Our target was a peptidase C39 domain-containing protein, or possibly just one domain of it. The site was a patch of helices and loops, with a small contribution from strands, and the binder was a nanobody.

The target sequence: MKNPQTRALMIGKYGCLAMCYLYCMGIIPESEGEMIKHISTAMDKGLLDEECTVLNASALLHFFTGKNWHVEKKEIKDISRIKGPTPVRYVYFDEKGKEHGHWVVVEDGKIVFNSISNSVCVKIGKPASARIITLYK

The starting nanobody: QVQLQESGGGLVQPGGSLRLSCAASGDISDFGRMGWYRQSPGKQRELVATIYGYGNTDHVYSVKGRFTISRENAKNAWYLQMNSLKPEDTGVYYCHALSFRREKSWGQGTQVTVSS

The predicted pose of the binder on its target:
């Protein structure tokens, strides 16, 4: 990261999945500034790259919780059967066929966290995949 | 359901200090977020300070430099050290926790009164 303003922009543009993981783990800040601080900490530890890519979901979750988690990618077509807090990717395809995606947290079949309140992906898109989080024995 | 119990409240003069404790019935290593809230008469409950499971803390502006949140996993407890107390700090202080499974717990509250 070359300067602090660039990092804040990247977190705002690309940090939605990382924010969803934090939300699922009870890392629920009272302000946007506090969320940026958590994500920036993860970037400093090498758990996210400069564009907020989650490099290893289990390692990210372990850093924030001290516990060992398994994260499974699962394709889904709807959110109705999702019970516990779960990151879900909504997608839509524009008129040129380009895919656009955004991550939210779903719990009890409802979106309970969305870092972008006016997301086009949520308004007109469909759920496509989930990150199923389970605690190792 | 984890139960929380506050202690350490009381009457103190302006400029004084108090230390609040929150004791949990369960293992606090299972919490993603632990905090202190306060409620003054006629006002809504407001956040005071937060400590996260990974160790990071945050304090609201009005208490920065005066209050410090901390925790002791071995004792299943977290604390609020309150220094340089002001009359506007008067209220009922509640501890709150949110587990990694996002289960919420609240304490019953402890009164803090700062008056001359």
């Amino acid at each position: 990261m070359k300067n602090p303003q660039t990092r804040a922009l990247m977190i705002g543009k690309y940090g939605c999945l990382a924010m969803c993981y934090l939300y699922c783990m009870g890392i629920i800040p009272e302000s946007e500034g506090e969320m940026i601080k958590h994500i920036s900490t993860a970037m400093d530890k090498g758990l996210l790259d400069e564009e907020c890519t989650v490099l290893n979901a289990s390692a990210l979750l372990h850093f924030f919780t001290g516990k060992n988690w398994h994260v499974e990618k699962k394709e889904i077509k709807d959110i109705s059967r999702i019970k516990g807090p779960t990151p879900v990717r909504y997608v839509y395809f524009d008129e040129k066929g380009k895919e656009h995606g955004h991550w939210v947290v779903v719990e009890d079949g409802k979106i309970v966290f969305n870092s972008i309140s006016n997301s086009v992906c949520v308004k007109i898109g469909k759920p496509a995949s989930a990150r199923i989080i389970t605690l190792y024995k | 359901q984890v139960q929380l119990q506050e202690s350490g409240g009381g009457l103190v003069q302006p400029g004084g200090s108090l230390r609040l404790s929150c004791a949990a019935s369960g293992d606090i290593s299972d919490f993603g977020r632990m905090g202190w809230y306060r409620q003054s008469p006629g006002k809504q409950r407001e956040l005071v300070a937060t400590i996260y499971g990974y160790g990071n803390t945050d304090h609201v502006y009005s208490v920065k430099g005066r209050f410090t949140i901390s925790r002791e996993n071995a004792k299943n407890a977290w604390y609020l050290q309150m220094n340089s107390l002001k009359p506007e700090d008067t209220g009922v202080y509640y501890c709150h926790a949110l587990s990694f499974r996002r289960e919420k717990s609240w304490g019953q509250g402890t009164q803090v009164t700062v008056s001359s």

Every structure and outcome you will meet here was computed, and nothing was measured. Residues are numbered sequentially along each chain, without an antibody numbering scheme.

A script chose the swaps and made each candidate from the best design so far, which we'll call the template. Swapped residues always belong to the nanobody, and the partners they touch belong to the target.

## Candidate 1

We began with Ser29Trp/Ser99Met. Ser29, in CDR1, only grazed the target's Thr65 and Lys67, while Ser99, in CDR3, grazed Met25 and Gly26. The candidate was predicted to bind far worse. It could not be placed reliably on the target, perhaps because these spots had little room for larger side chains.

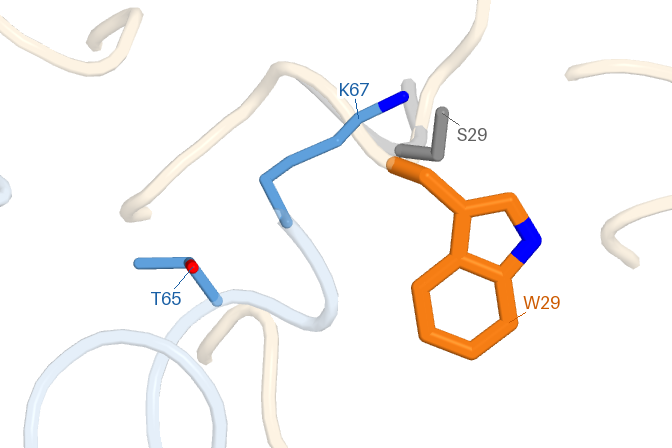
Ser29Trp beside target Thr65 and Lys67, with the old side chain gray, the new one orange and target residues blue. These views use one predicted model apiece and draw its polar contacts as dashes; the discussion ignores those that don't recur across predictions.

## Candidate 2

Next came Gly32Ser/Tyr52Glu/Leu98Phe. Gly32 lay lightly against the target's Met25 to Ile27, and Leu98 rested on Gly26 and Ile28. Tyr52, in CDR2, met Ile27 and His38 and hydrogen-bonded to Glu34. Predicted binding was far worse, with no trustworthy pose. Glutamate near the target's Glu34 may have been repelled, though either other swap could have contributed.

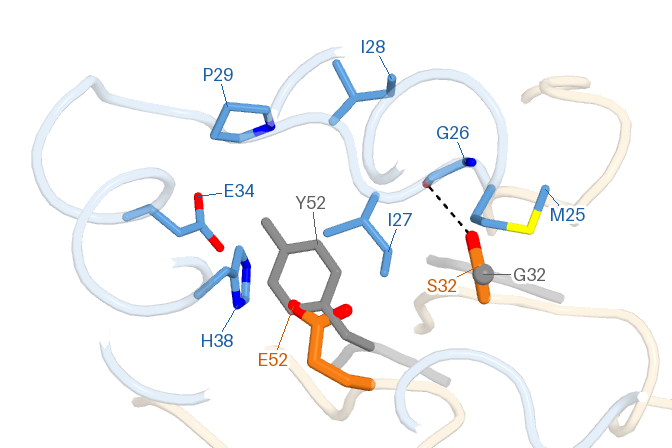
Tyr52Glu and Gly32Ser, with target Gly26, Ile27, Glu34 and His38.

## Candidate 3

In Asp30Tyr/Gly53Asp/Arg101Asp, the original Asp30 held a salt bridge to the target's Lys67, while Gly53 brushed Phe64 and Arg101 brushed Leu135. This one, too, was predicted to bind far worse, and its position was uncertain. Plausibly, it gave up a useful charge pair while bringing acids close to greasy residues.

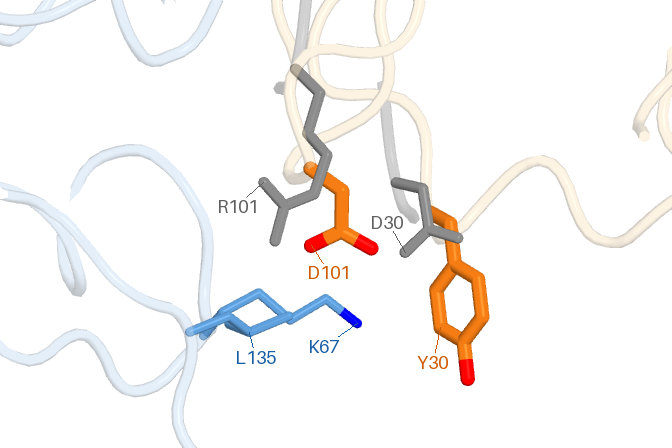
Asp30Tyr and Arg101Asp, with target Lys67 and Leu135.

## Candidate 4

Now consider Asn56Glu/Phe100Trp. Asn56 hardly reached the target's Lys37 and His38, whereas Phe100 nestled among Met25, Thr65, Lys67 and Trp69. The pair was predicted to bind worse. No dependable complex emerged, so we can only suspect that tryptophan was too large for that niche.

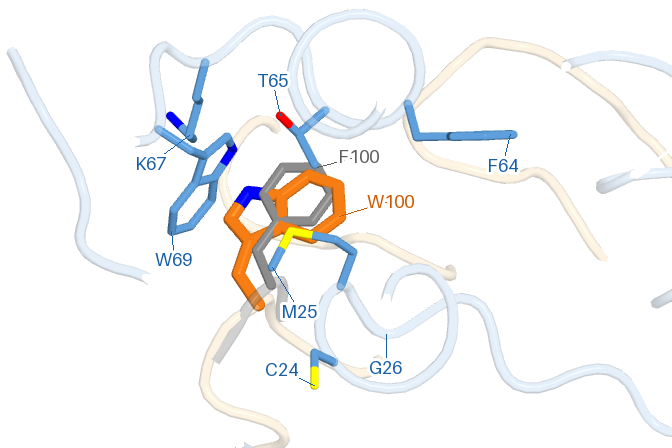
Phe100Trp among target Met25, Thr65, Lys67 and Trp69.

## Candidate 5

Tyr52Trp/Asn56Trp/Leu98Met replaced the tyrosine bonded to the target's Glu34, the asparagine near Lys37 and the leucine on Gly26 and Ile28. Predicted binding stayed about the same, and the template was kept. Trp52 lost the hydrogen bond but spread over Ile27, Ile28, Pro29 and His38. Trp56 leaned on Lys37, and Met98 kept the leucine's partners. Added surface may have offset the missing bond.

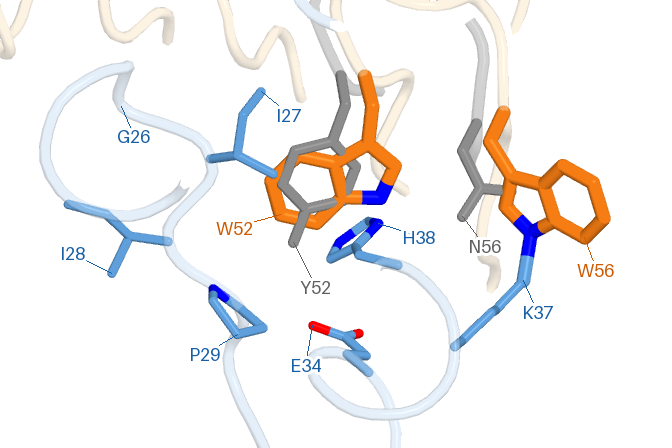
Tyr52Trp and Asn56Trp, with target Ile27, Pro29, Glu34, Lys37 and His38.

## Candidate 6

Tyr54Glu/Phe100Leu exchanged two aromatic rings. Tyr54 lay against the target's Ile27, Phe63, Phe64 and His38, also hydrogen-bonding to that histidine, and Phe100 sat beside Met25 and Trp69. The result was predicted to bind worse, without a clear binding position. Both patches probably favored a broad ring over an acid or a smaller branched chain.

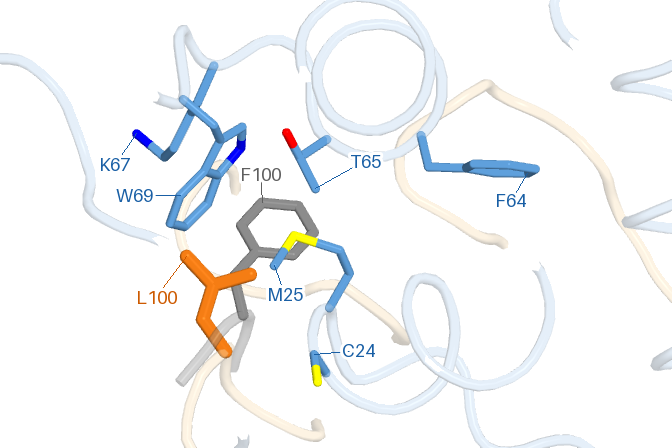
Phe100Leu near target Met25, Thr65, Lys67 and Trp69.

## Candidate 7

With Tyr52Leu/Phe100Tyr, we returned to the tyrosine touching the target's Ile27, Glu34 and His38, and the phenylalanine beside Met25 and Trp69. Binding was predicted to be far worse. The nanobody found no convincing placement, leaving no contacts to tell us which swap mattered.

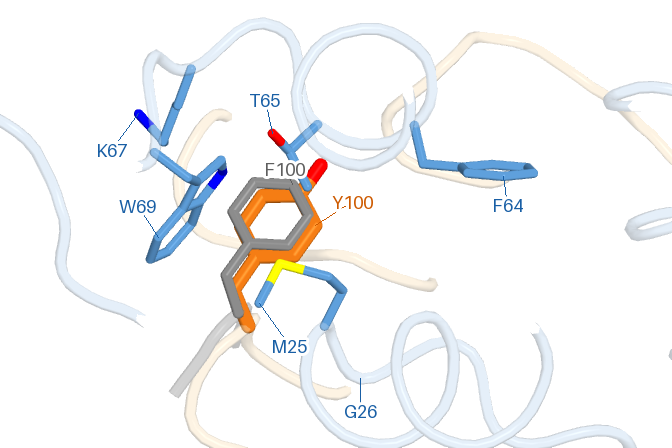
Phe100Tyr near target Met25, Thr65, Lys67 and Trp69.

## Candidate 8

Tyr52Trp/Phe100Tyr changed the same residues, with the same original partners. It was predicted to bind about as well as the template, which stayed. Trp52 again covered the target's Ile27 to Pro29 and His38. Tyr100 left Trp69 but hydrogen-bonded to Thr65's backbone, and the binder's Arg102 lost its bond to Tyr23.

Notice that this differed from the previous candidate only at position 52. Alongside Tyr100, then, leucine fared much worse there than tryptophan, possibly because of its shape.

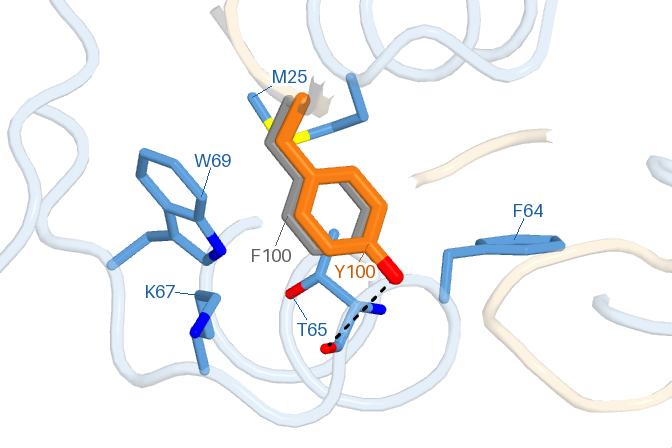
Phe100Tyr with target Met25, Phe64, Thr65, Lys67 and Trp69.

## Candidate 9

Then came Gly53Ser/Arg101Phe/Lys104Ser. Gly53 and Arg101 merely skimmed the target's Phe64 and Leu135, respectively, and Lys104 had no lasting partner. This candidate was predicted to bind better and became the template.

Ser53 hydrogen-bonded to Phe64's backbone. Phe101 settled against Met25, Trp69, Pro85 and Ile133, its backbone bonding to that of Cys24, while Ser104 stayed free. Elsewhere, the binder's Ser29 gained a hydrogen bond to Lys67, and its Arg102 stopped resting on Cys24 and Pro85. Filling a hydrophobic patch with a ring likely helped, although the swaps were not separated.

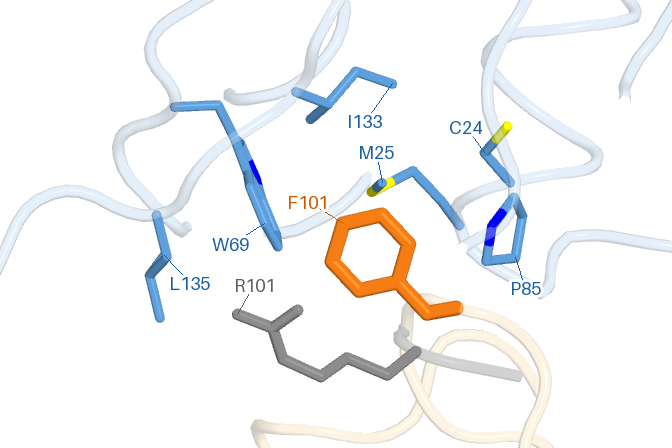
Arg101Phe with target Cys24, Met25, Trp69, Pro85 and Ile133.

## Candidate 10

On that template we tried Ser53Ile/Tyr54Phe/Phe100Trp. Ser53 bonded to the target's Phe64 backbone, Tyr54 to His38 and that same backbone, and Phe100 occupied its niche by Trp69. The prediction was far worse binding, with no reliable pose. Removing both hydroxyls may have cost hydrogen bonds, and tryptophan may again have been cramped.

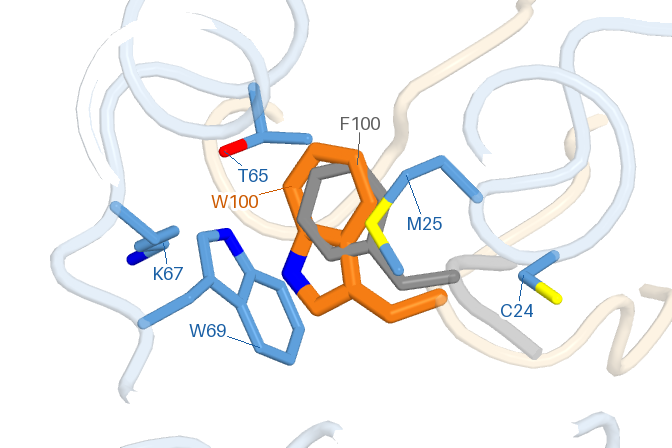
Phe100Trp beside target Cys24, Met25, Thr65, Lys67 and Trp69.

## Candidate 11

Ser29Gly/Phe101Val replaced the serine bonded to the target's Lys67 and the ring lying on Met25, Trp69, Pro85 and Ile133. It was predicted to bind far worse. Gly29 scarcely reached Lys67, and Val101 held no steady contact. The binder's Arg102 returned to Cys24 and Pro85, apparently without compensating. Valine was probably too short to span the patch, though the lost serine bond may also have mattered.

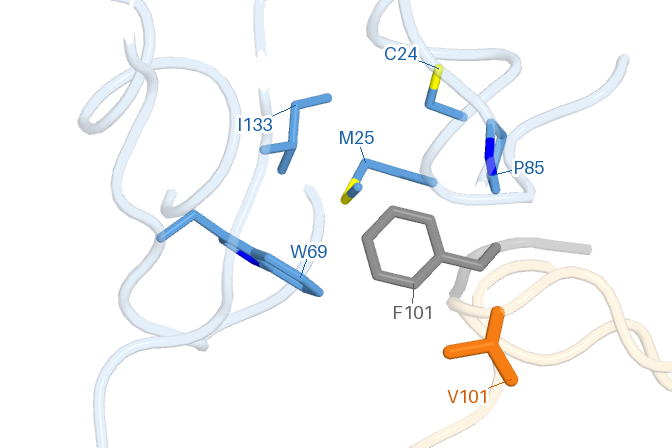
Phe101Val with target Cys24, Met25, Trp69, Pro85 and Ile133.

## Candidate 12

In Tyr52Thr/Glu103Gln, the outgoing tyrosine still touched the target's Ile27, Glu34 and His38, while Glu103 had no regular partner. The candidate was predicted to bind far better, and it took over as the template.

Thr52 touched only Ile27, and Gln103 remained free, but the surroundings shifted. The binder's Asp58 gained a salt bridge to Lys37, and its Arg102 gained contact with Cys24 and a bond to Tyr23's backbone. Meanwhile, the binder's Arg33 and Tyr37 let go of Glu30, and Arg33 also released Ile28's backbone. A compact threonine may have let the nanobody reseat, or removing a negative charge may have helped. The contacts alone don't explain so large a gain.

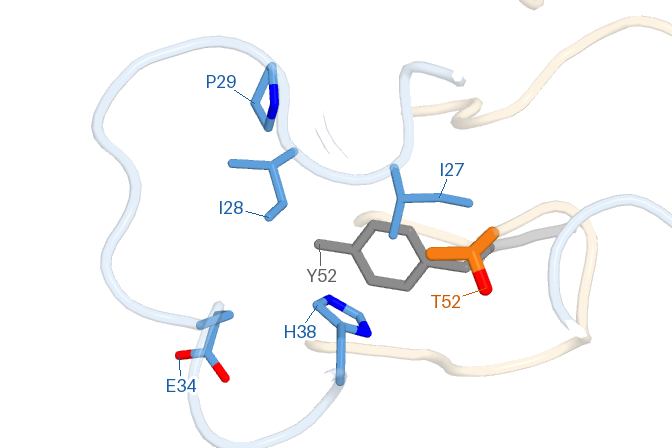
Tyr52Thr near target Ile27, Ile28, Pro29, Glu34 and His38.

## Candidate 13

Next was Gly32Leu/Asn56Lys/Asp58Val. Gly32 skimmed the target's Met25 to Ile27, Asn56 now rested on His38, and Asp58 paired with Lys37 despite lying near the like-charged Glu34. Far worse binding was predicted, and the placement was doubtful. Losing the salt bridge while adding a positive charge near Lys37 could explain this, as could crowding at position 32.

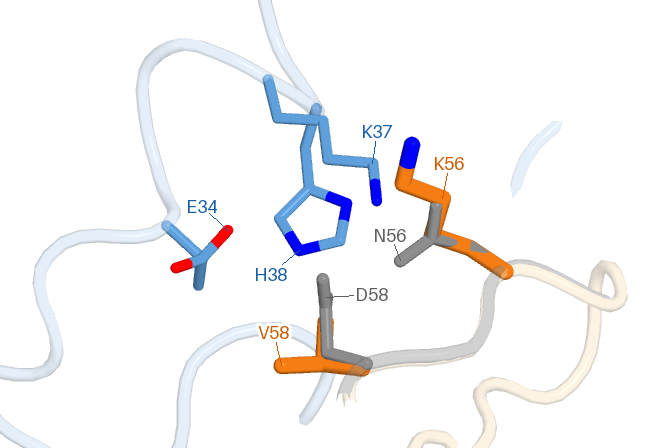
Asp58Val and Asn56Lys, overlaid on the template's pose, with target Glu34, Lys37 and His38.

## Candidate 14

Gly32Leu/Arg102Met changed that same glycine, beside the target's Gly26, along with Arg102. The arginine lay on Tyr23 and Cys24, hydrogen-bonding to Tyr23 and to the backbones of Tyr23 and Ile28. This pair was predicted to bind far worse, yielding no credible complex. Methionine's side chain cannot donate those bonds, though the leucine may share the blame.

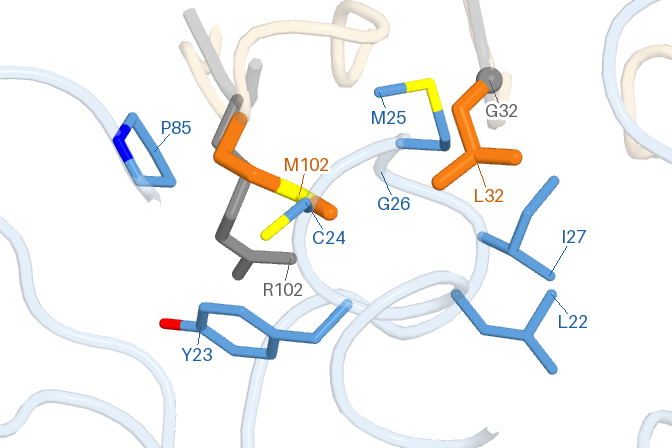
Arg102Met and Gly32Leu, overlaid on the template's pose, with target Tyr23, Cys24, Met25 and Gly26.

## Candidate 15

We moved on to Arg33Trp/Phe100Leu/Arg102Gln. By now Arg33 only brushed the target's Gly26, Ile27 and Pro29, while Phe100 sat by Trp69 and Arg102 bonded to Tyr23 and Ile28. Once more, predicted binding was far worse and the pose unresolved. Shortening both CDR3 side chains may have loosened their hold, and the tryptophan's effect was unknown.

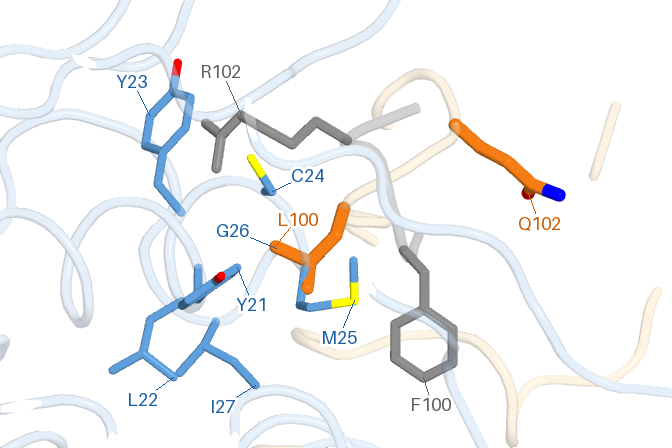
Phe100Leu and Arg102Gln, overlaid on the template's pose, with target Tyr23, Cys24 and Met25.

## Candidate 16

Gly32Ala/Phe101Asn altered the glycine facing the target's Met25 to Ile27 and the ring against Trp69, Pro85 and Ile133. The candidate was predicted to bind far worse and could not be positioned with confidence. A small polar amide probably suited that greasy patch poorly. Even alanine may have crowded position 32, but we never saw it alone.

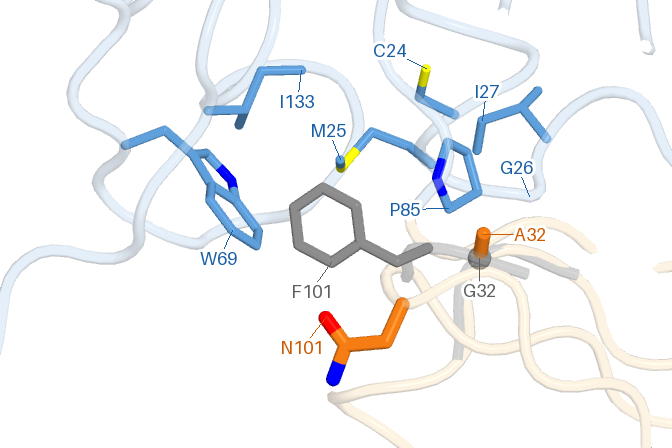
Phe101Asn and Gly32Ala, overlaid on the template's pose, with target Met25, Gly26, Trp69, Pro85 and Ile133.

## Candidate 17

With Ser53Gly/Tyr54Leu/Phe100Met, out went the serine bonded to the target's Phe64, the tyrosine on Ile27, His38, Phe63 and Phe64, and the phenylalanine by Trp69. Binding was predicted to be far worse, with no settled pose. Aliphatic chains likely replaced the flat rings poorly, and glycine had no hydroxyl to offer.

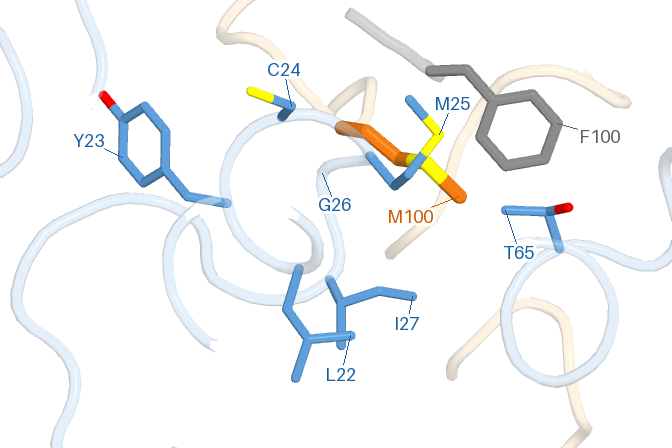
Phe100Met, overlaid on the template's pose, with target Cys24, Met25 and Thr65.

## Candidate 18

Phe100Tyr/Arg102Lys replaced the ring among the target's Met25, Thr65, Lys67 and Trp69 and the arginine bonded to Tyr23 and Ile28. It was predicted to bind far worse.

Tyr100 lost Thr65. Lys102 touched Tyr23 and Ile28, hydrogen-bonded to Tyr23 and formed a salt bridge with Glu107, but lacked arginine's backbone bonds. The binder's Arg33 and Tyr37 regained their earlier links to Glu30. Since Tyr100 had been tolerated in candidate 8, lysine was the likelier cause, though that comparison involved a different template.

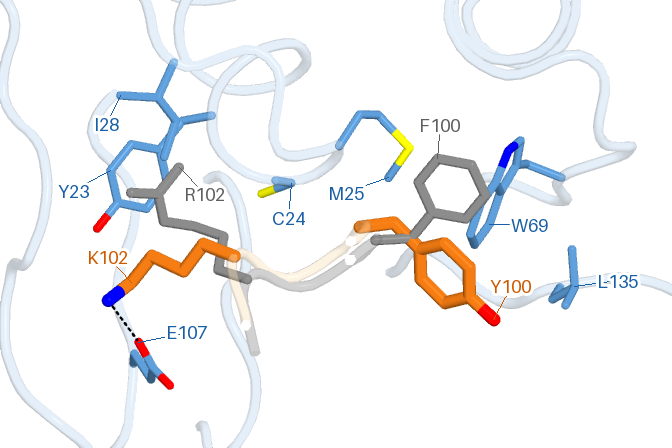
Phe100Tyr and Arg102Lys, with target Tyr23, Met25, Ile28, Trp69 and Glu107.

## What the target wanted

The best design overall was candidate 12, carrying Tyr52Thr/Gly53Ser/Arg101Phe/Glu103Gln/Lys104Ser. It was predicted to bind far better than the start, with a confidently modelled interface.

Its sequence: QVQLQESGGGLVQPGGSLRLSCAASGDISDFGRMGWYRQSPGKQRELVATITSYGNTDHVYSVKGRFTISRENAKNAWYLQMNSLKPEDTGVYYCHALSFFRQSSWGQGTQVTVSS

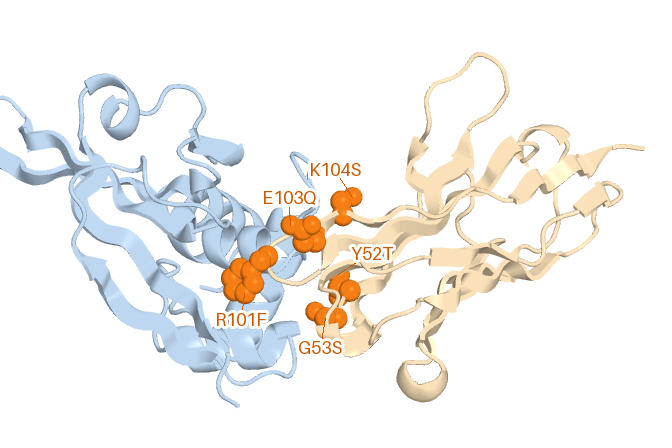
The final complex, with the target pale blue, the nanobody pale orange and side chains that differ from the start as orange spheres.

So what did the predictions favor? In CDR3, they favored phenylalanines at 100 and 101, covering the hydrophobic surface around the target's Met25 and Trp69, followed by Arg102 bonding to the backbones of Tyr23 and Ile28. In CDR2, they favored a compact Thr52 on Ile27, Ser53 bonding to Phe64's backbone, and Tyr54 offering both a ring and a hydroxyl to the patch around His38 and Phe63. Charge pairs completed the interface, with the binder's Asp30 meeting Lys67 and its Asp58 meeting Lys37.

The predictions argued against losing the rings at binder positions 54, 100 and 101, placing tryptophan at 100, replacing Arg102 or adding a side chain at Gly32. Position 52 followed no simple size rule, since tryptophan was tolerated while candidates with leucine or glutamate fared badly. Because swaps always came in groups, these preferences remain inferences, and the safest course they suggest is to keep the aromatic core and its neighboring hydrogen bonds together.